# Designing a minibinder against a bacterial response regulatory domain

The target is a response regulatory domain-containing protein from a Deltaproteobacteria bacterium, and the sequence shown may be just one domain of it.

Target sequence: MKPRWIVCEDGDEYLTRFSRFLGDRFEFTPASDLSGALAAAPGAQGLLLDLDFRRTDPARLVDESGAAQAQRAAGERARLSEVQGILILRALRSRGVRLPALLCADLDDAERTARLQSDLAPLEIVPGSEGVFAIAERMRRAAGE

The site combines a helical face (Glu13, Tyr14, Arg17, Arg20, Phe21), a loop running into another helix (Gly128 to Phe133), and a charged patch (Asp50, Asp52, Arg54, Arg55).

The starting binder has 89 residues and meets this site mainly with its third helix: QRDRREIRILRRLLRRFRRLVRILRNSRLSRRERRKLEDIIEALLRRILRLYRRSIRRSGGRSSREEKILYDRIEGVAHRWRRYRRRRR

Co-folded model of the target and the binder:
Amino acid sequence: MKPRWIVCEDGDEYLTRFSRFLGDRFEFTPASDLSGALAAAPGAQGLLLDLDFRRTDPARLVDESGAAQAQRAAGERARLSEVQGILILRALRSRGVRLPALLCADLDDAERTARLQSDLAPLEIVPGSEGVFAIAERMRRAAGE
Amino acid sequence: QRDRREIRILRRLLRRFRRLVRILRNSRLSRRERRKLEDIIEALLRRILRLYRRSIRRSGGRSSREEKILYDRIEGVAHRWRRYRRRRR
Repeated sequence: MKPRWIVCEDGDEYLTRFSRFLGDRFEFTPASDLSGALAAAPGAQGLLLDLDFRRTDPARLVDESGAAQAQRAAGERARLSEVQGILILRALRSRGVRLPALLCADLDDAERTARLQSDLAPLEIVPGSEGVFAIAERMRRAAGE
Repeated sequence: QRDRREIRILRRLLRRFRRLVRILRNSRLSRRERRKLEDIIEALLRRILRLYRRSIRRSGGRSSREEKILYDRIEGVAHRWRRYRRRRR
């Protein structure tokens, strides 16, 4: 029985890569928004999140409170899209989902990175350029080996 | 052998792709020069992906660890390049 990880992204690029190269060791469930991530959370062992969800239906983007709106101004859509992975994770935590999380993001601020990792623990933020084999090692560590 | 030749070509093309992206990021380019370089990089990436897809098909799911690392890098740079292009729109 393979551990199951949720892959939160606005397309299928991480799902495709993880399944191709790690599918013999892990099972992956895609989610493209908060609702999908919540539905997938029971029985999962971890979360892999992309940061930027520019391809997600604007009506499914959540704000800082975890709320979605049917209509969004273009500037608000862009702002929320750029950090949607963080907002989804924050909403999951507020609902008691404490799965280990890996966020694939290039944050230019070490202090912000450390604060997010503390505030949304258990969370590790990994560079966007990180390969799936290095991510697999982090997945193993997050599960306690 | 045949698989090793394709892998060598993919590695060479990927190195060229990375070099061109570095130039794009680090050079002061006019708008026209930037767009021309972006088009060159896009064409190179399409060639890389064409060879990559062929290499994957021929492997039949039985790639060496080194091949898998290369394939992962190719998918990663393609993903990041598409993200870059979307942000520029």

All structures and binding effects here are computed predictions, plausible but unmeasured. Each round applies one or more swaps to the current lead, the best design up to that point, and is compared with it.

## Round 1: R80M

R80M is predicted to diminish binding sharply. The binder's Arg80 rests against the target's Ser129, and with methionine there the model cannot place the binder reliably. A greasy side chain may suit this polar loop poorly, though that contact alone hardly explains so large an effect. The swap is dropped.

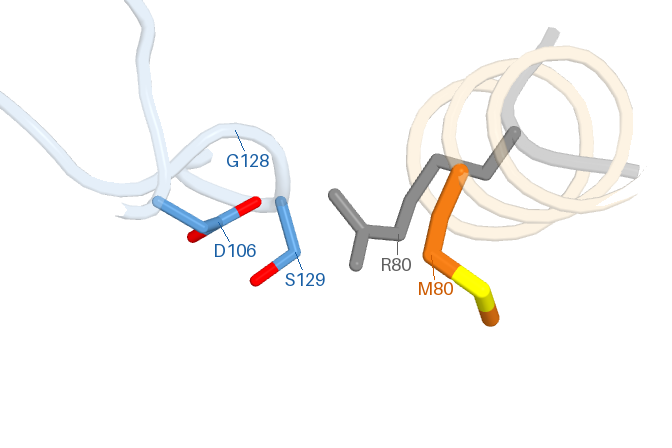
R80M near the target's Asp106, Gly128 and Ser129, with the old side chain in gray, the new one in orange and target residues in blue. Only one of the repeated predictions is pictured each time, with dashes for its possible hydrogen bonds; only those that persist from model to model count as bonds in the text.

## Round 2: I56V, Y71F, D72E, E75D

With I56V, Y71F, D72E and E75D, the design is far less likely to bind, by the model, and is set aside. In the current lead, Asp72 and Glu75 form salt bridges with the target's Arg17 and Arg20 respectively, Tyr71 lies against target Phe21, and Ile56 grazes target Arg20. The variant has no dependable docking position. Both acids keep their charge but change length, which may spoil their reach, although no swap is tested alone.

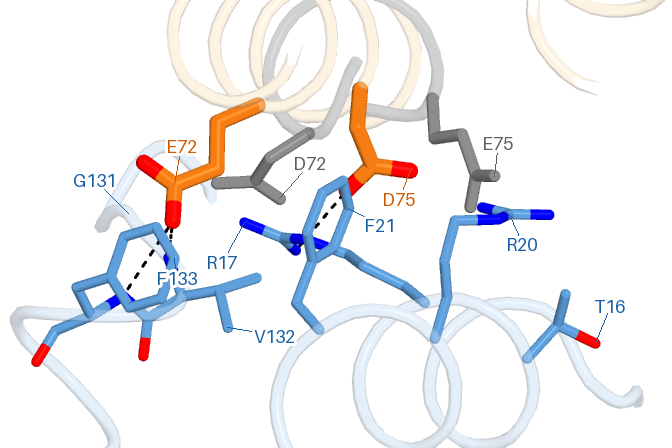
D72E and E75D with the target's Arg17, Arg20, Phe21 and Val132.

## Round 3: K68I, Y71V, D72F, H79L

Together, K68I, Y71V, D72F and H79L are predicted to diminish binding greatly. The original residues cover the target's Phe21 and Phe133 (Lys68), Phe21 (Tyr71), and Glu13 and Tyr14 (His79). Asp72 pairs with target Arg17 and hydrogen-bonds to the backbone of target Val132, neither of which a phenylalanine side chain can do. That loss may be why no convincing complex emerges, but the blame could be shared. None is kept.

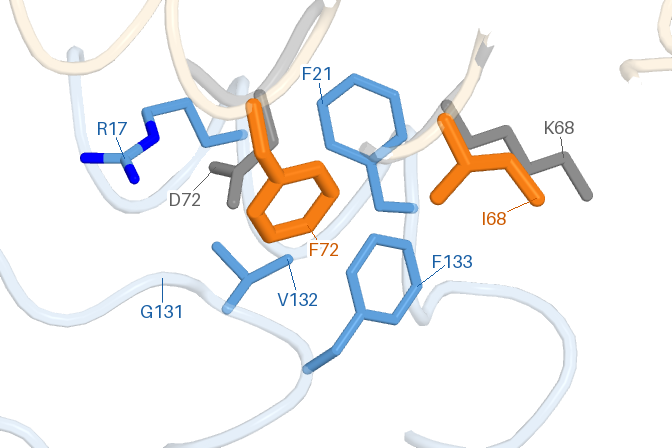
D72F and K68I near the target's Arg17, Phe21, Val132 and Phe133, with the variant laid onto the earlier design's pose.

## Round 4: K68R

K68R makes the design less likely to bind, by the model, and is discarded. The binder's Lys68 lies against the target's Phe21 and Phe133, whereas the arginine variant's placement is uncertain. The charge is unchanged, so the bulkier tip of arginine may fit badly beside the rings.

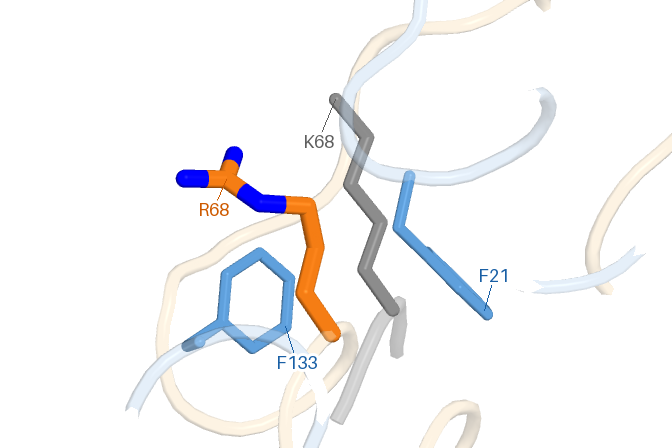
K68R beside the target's Phe21 and Phe133.

## Round 5: R87K

The swap R87K is predicted to diminish binding. The binder's Arg87 forms a salt bridge with the target's Asp52 while sitting near the similarly charged target Arg54. With lysine, the model settles on no clear arrangement. Arginine's longer reach and forked tip may serve the acid better, and it stays.

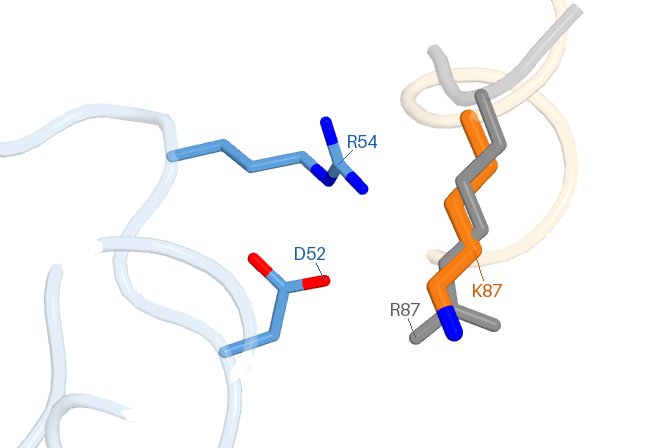
R87K with the target's Asp52 and Arg54.

## Round 6: R65F

R65F is predicted to boost binding. The binder's Arg65 has no lasting contact with the target, but Phe65 settles against target Phe133, and binder Asp72 also picks up contact with target Gly131. Pairing aromatic rings probably buries nonpolar surface that the arginine left unused. This variant becomes the current lead.

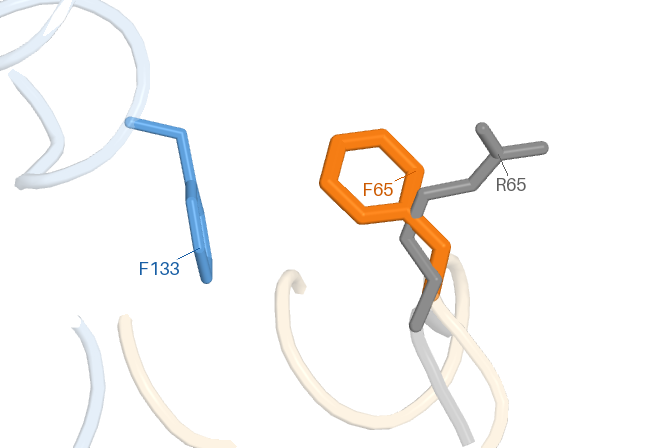
R65F next to the target's Phe133.

## Round 7: R83Q

By the model, a design carrying R83Q is less likely to bind. The salt bridge from binder Arg83 to the target's Asp50 becomes a neutral hydrogen bond. Added contacts, from binder Lys68 to target Phe21 and binder Arg80 to target Gly128, do not make up the difference. Asp50 appears to prefer a positive partner, and the swap is dropped.

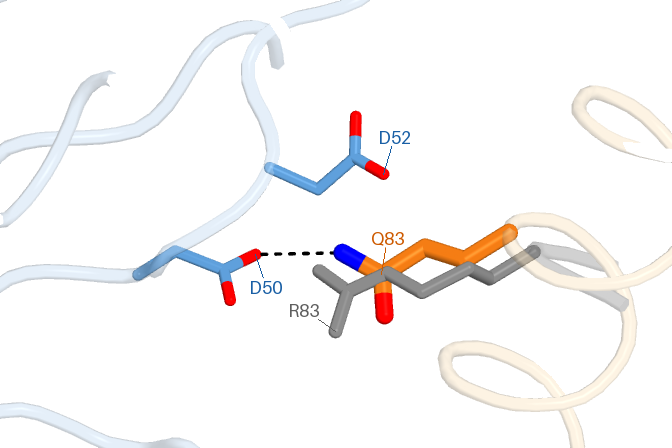
R83Q near the target's Asp50 and Asp52.

## Round 8: K68Q, D72K, R80M, R86M

The set K68Q, D72K, R80M and R86M is predicted to diminish binding. The binder docks differently: where Asp72 pairs with the target's Arg17, Lys72 pairs with target Asp10 and Asp50. Gln68 leaves target Phe133 and only brushes Glu13, Met80 trades the target's Gly128 and Ser129 for its Glu82, and position 86 loses touch with target Arg55. The charge reversal at 72 could drive this move, though it is not isolated. The current lead stands.

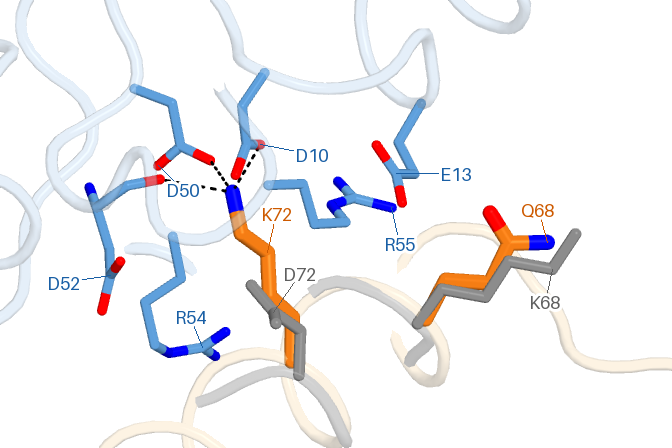
D72K and K68Q with the target's Asp10, Glu13, Asp50 and Asp52, with the old binder laid onto the new pose.

## Round 9: Y52W

Y52W leaves the design much less likely to bind, by the model. The binder's Tyr52, on the second helix, only skims the target's Arg20 and Phe21, yet the tryptophan variant cannot be placed with confidence. Such light contacts do not explain the result, although the larger ring may crowd the interface. Tyrosine stays.

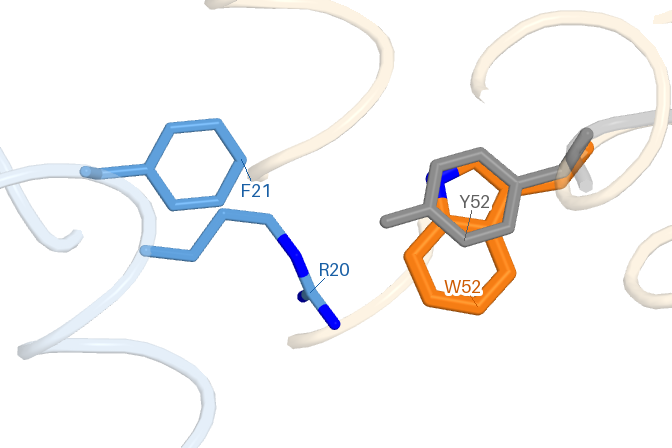
Y52W beside the target's Arg20 and Phe21.

## Round 10: G76N

With G76N, the design is more likely to bind, by the model. The binder's Gly76 scarcely reaches the target's Arg17. Asn76 lies against that arginine and hydrogen-bonds both to it and to the backbone of target Gly128 and Ser129. Its amide, both a donor and an acceptor, seems to fill a polar gap between the target's helix and loop.

Binder Arg80 also gains a salt bridge with target Asp106 and contact with Gly128, while binder Asp72 loses target Gly131. The swap joins R65F in the current lead.

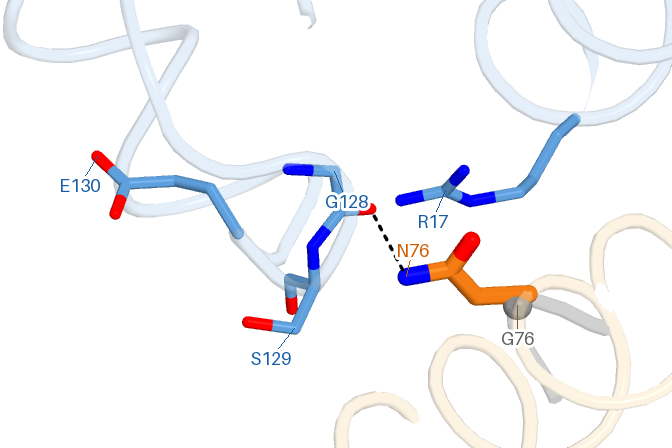
G76N among the target's Arg17, Gly128, Ser129 and Glu130.

## Round 11: I69V, Y71D, R80Q, R83K

Combining I69V, Y71D, R80Q and R83K is predicted to boost binding. Val69 keeps isoleucine's contact with the target's Phe133. Asp71 stays against target Phe21, as tyrosine does, and adds a salt bridge with Arg20. Gln80 gives up the bridge to target Asp106 for a hydrogen bond to Tyr14, still touching Gly128, and Lys83 preserves the bridge to target Asp50.

Elsewhere, binder Tyr52 gains a hydrogen bond to target Arg20, and binder Lys68 meets target Phe21. Better pairing around Arg20 is a plausible cause, but no single swap can take the credit. All four enter the current lead.

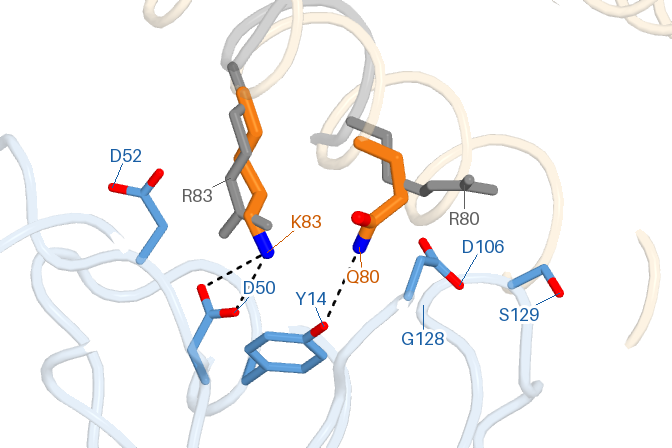
R80Q and R83K with the target's Tyr14, Asp50, Asp106 and Gly128.

## Round 12: R18H

R18H leaves predicted binding essentially unchanged. Position 18 is on the binder's first helix, where neither arginine nor histidine keeps any contact with the target, which probably explains the indifference. The swap is not adopted.

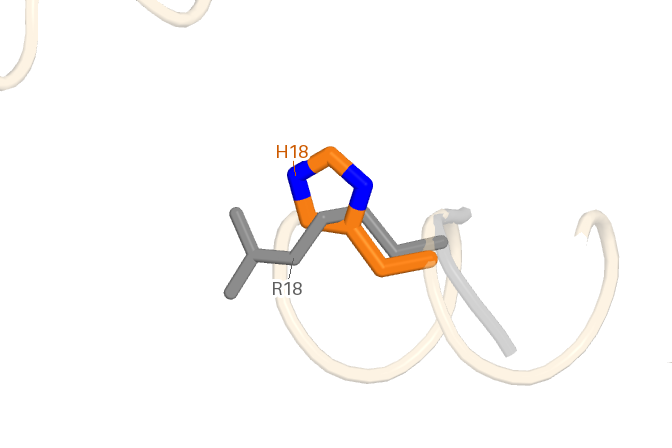
R18H, with no target residue close enough to be drawn.

## Round 13: Y52K, V69I, Q80N, R86D

The variant with Y52K, V69I, Q80N and R86D is less likely to bind, by the model. Lys52 loses the hydrogen bond to the target's Arg20, and the shorter Asn80 loses the one to target Tyr14. Asp86 no longer touches target Arg55, while Ile69 keeps target Phe133.

The binder's Asp71 also loses its bridge to target Arg20, and its Asn76 the hydrogen bond to target Arg17. This thinner polar network seems to outweigh gains such as a salt bridge from binder Arg82 to target Glu13. The set is dropped.

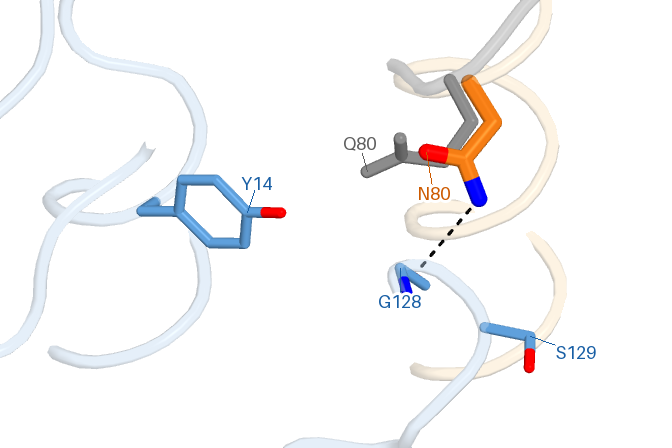
Q80N near the target's Tyr14, Gly128 and Ser129.

## Round 14: E75S, K83L, R86Q, R87K

E75S, K83L, R86Q and R87K are predicted to diminish binding severely. Ser75 still touches the target's Arg17 but loses the salt bridge to Arg20, and Leu83 loses the bridge to target Asp50. Gln86 only grazes target Arg54 and Arg55, and Lys87 touches Arg54 as its predecessor does. Binder Arg82 gains a bridge to target Glu13 but nears the positive Arg55. The lost charge pairs are the likeliest cause, and nothing is carried forward.

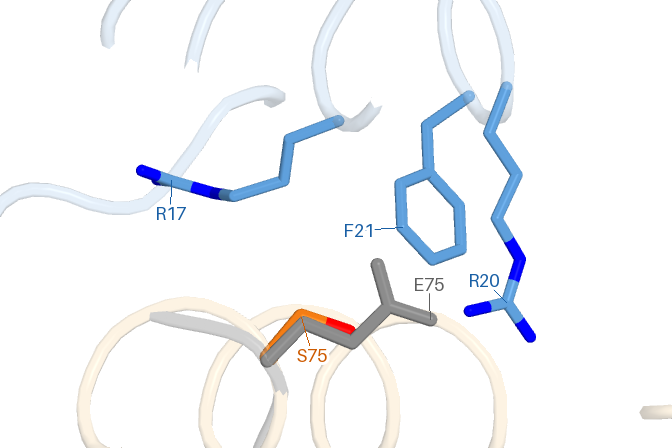
E75S with the target's Arg17, Arg20 and Phe21.

## Round 15: Y52F, I56M, F65W, V69H

By the model, Y52F, I56M, F65W and V69H make binding less likely. Phe52 lacks the hydroxyl that bonds to the target's Arg20, and Met56 loses a faint contact with the same residue. Trp65 no longer holds against target Phe133, though His69 does, and binder Asp72 regains target Gly131. Either the missing hydroxyl or the lost ring pairing could be responsible. The current lead is unchanged.

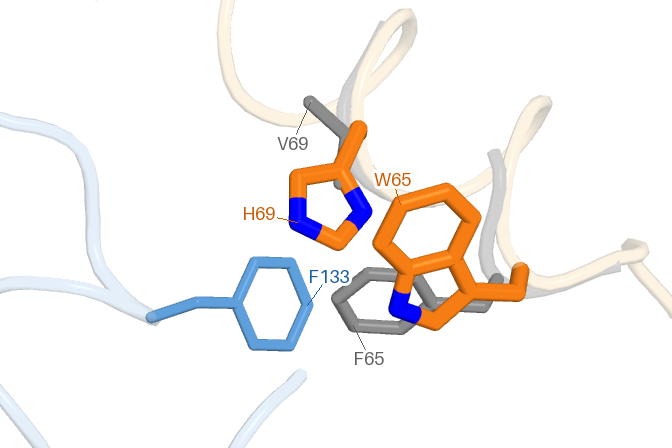
V69H and F65W near the target's Phe133.

## Round 16: K68Q

With K68Q alone, the design is about as likely to bind, by the model. The binder's Gln68 lies against the target's Phe21 and Phe133 just as lysine does, suggesting that this contact needs no positive charge. Lysine is retained.

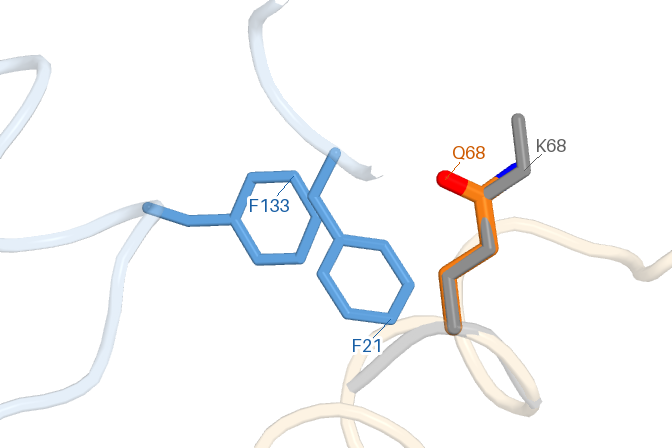
K68Q beside the target's Phe21 and Phe133.

## Round 17: Y52R, E75I, H79M, Q80N

Y52R, E75I, H79M and Q80N together are predicted to diminish binding. Arg52 replaces a hydrogen bond to the target's Arg20 with a nearby positive charge. Ile75 touches target Arg17, Arg20 and Phe21 but cannot form glutamate's salt bridge. Met79 keeps histidine's contacts with target Glu13 and Tyr14, and Asn80 bonds to the backbone of target Gly128 instead of to Tyr14. Poorer charge matching at Arg20 probably contributes, and the set is not kept.

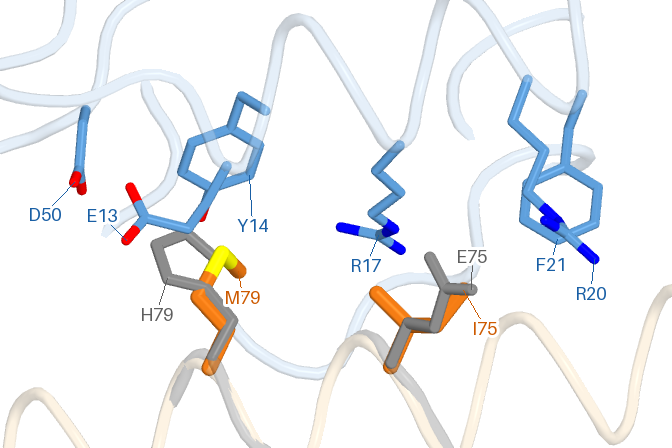
H79M and E75I with the target's Glu13, Tyr14, Arg17, Arg20 and Phe21.

## Round 18: S59R, K68A, L70I, R89Q

Predicted binding holds steady with S59R, K68A, L70I and R89Q. Binder positions 59, 70 and 89 make no persistent target contact before or after. Ala68 still meets the target's Phe21 and Phe133, so much of lysine's length appears dispensable. The current lead remains.

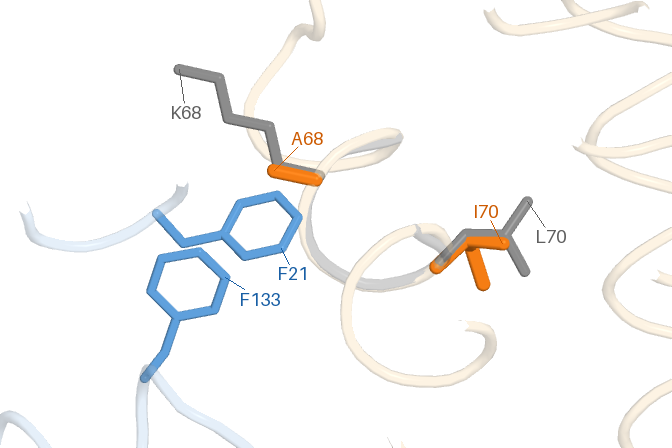
K68A and L70I, shown with the target's Phe21 and Phe133.

## The final design and what the target favors

The best design comes from round 11 and carries R65F, I69V, Y71D, G76N, R80Q and R83K. By the model, it is far more likely to bind than the starting design, and its interface is predicted with confidence.

Final sequence: QRDRREIRILRRLLRRFRRLVRILRNSRLSRRERRKLEDIIEALLRRILRLYRRSIRRSGGRSSFEEKVLDDRIENVAHQWRKYRRRRR

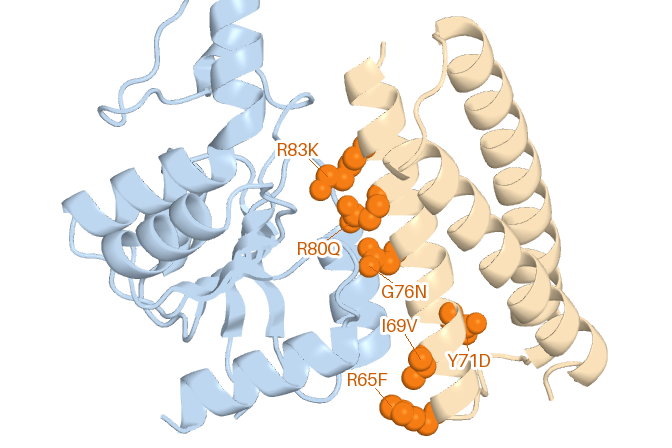
The whole final complex, with the target in pale blue, the binder in pale orange and side chains that differ from the start as orange spheres.

The predictions favor a third helix that matches each part of the site in turn. At one end, binder Phe65 and a small nonpolar residue such as Val69 cover the target's Phe133. Binder position 68 accepts lysine, glutamine or alanine, but fares worse with arginine.

In the middle, the target's Arg17 and Arg20 favor acidic and hydrogen-bonding partners: Asp71, Asp72, Glu75 and the hydroxyl of Tyr52 from the second helix. Binder Asn76 links target Arg17 to the loop backbone, and binder His79 and Gln80 meet target Tyr14. At the far end, the model favors a positive residue at binder position 83 for target Asp50, and arginine over lysine at 87.

The predictions argue against tryptophan at binder position 52 and methionine at 80. Designs that resize, neutralize or reverse the acids at 72 and 75 also fare worse, though always with other swaps present. Of the gains, only phenylalanine at 65 and asparagine at 76 are tested singly, and both add a well-matched side chain where the binder had little or no contact.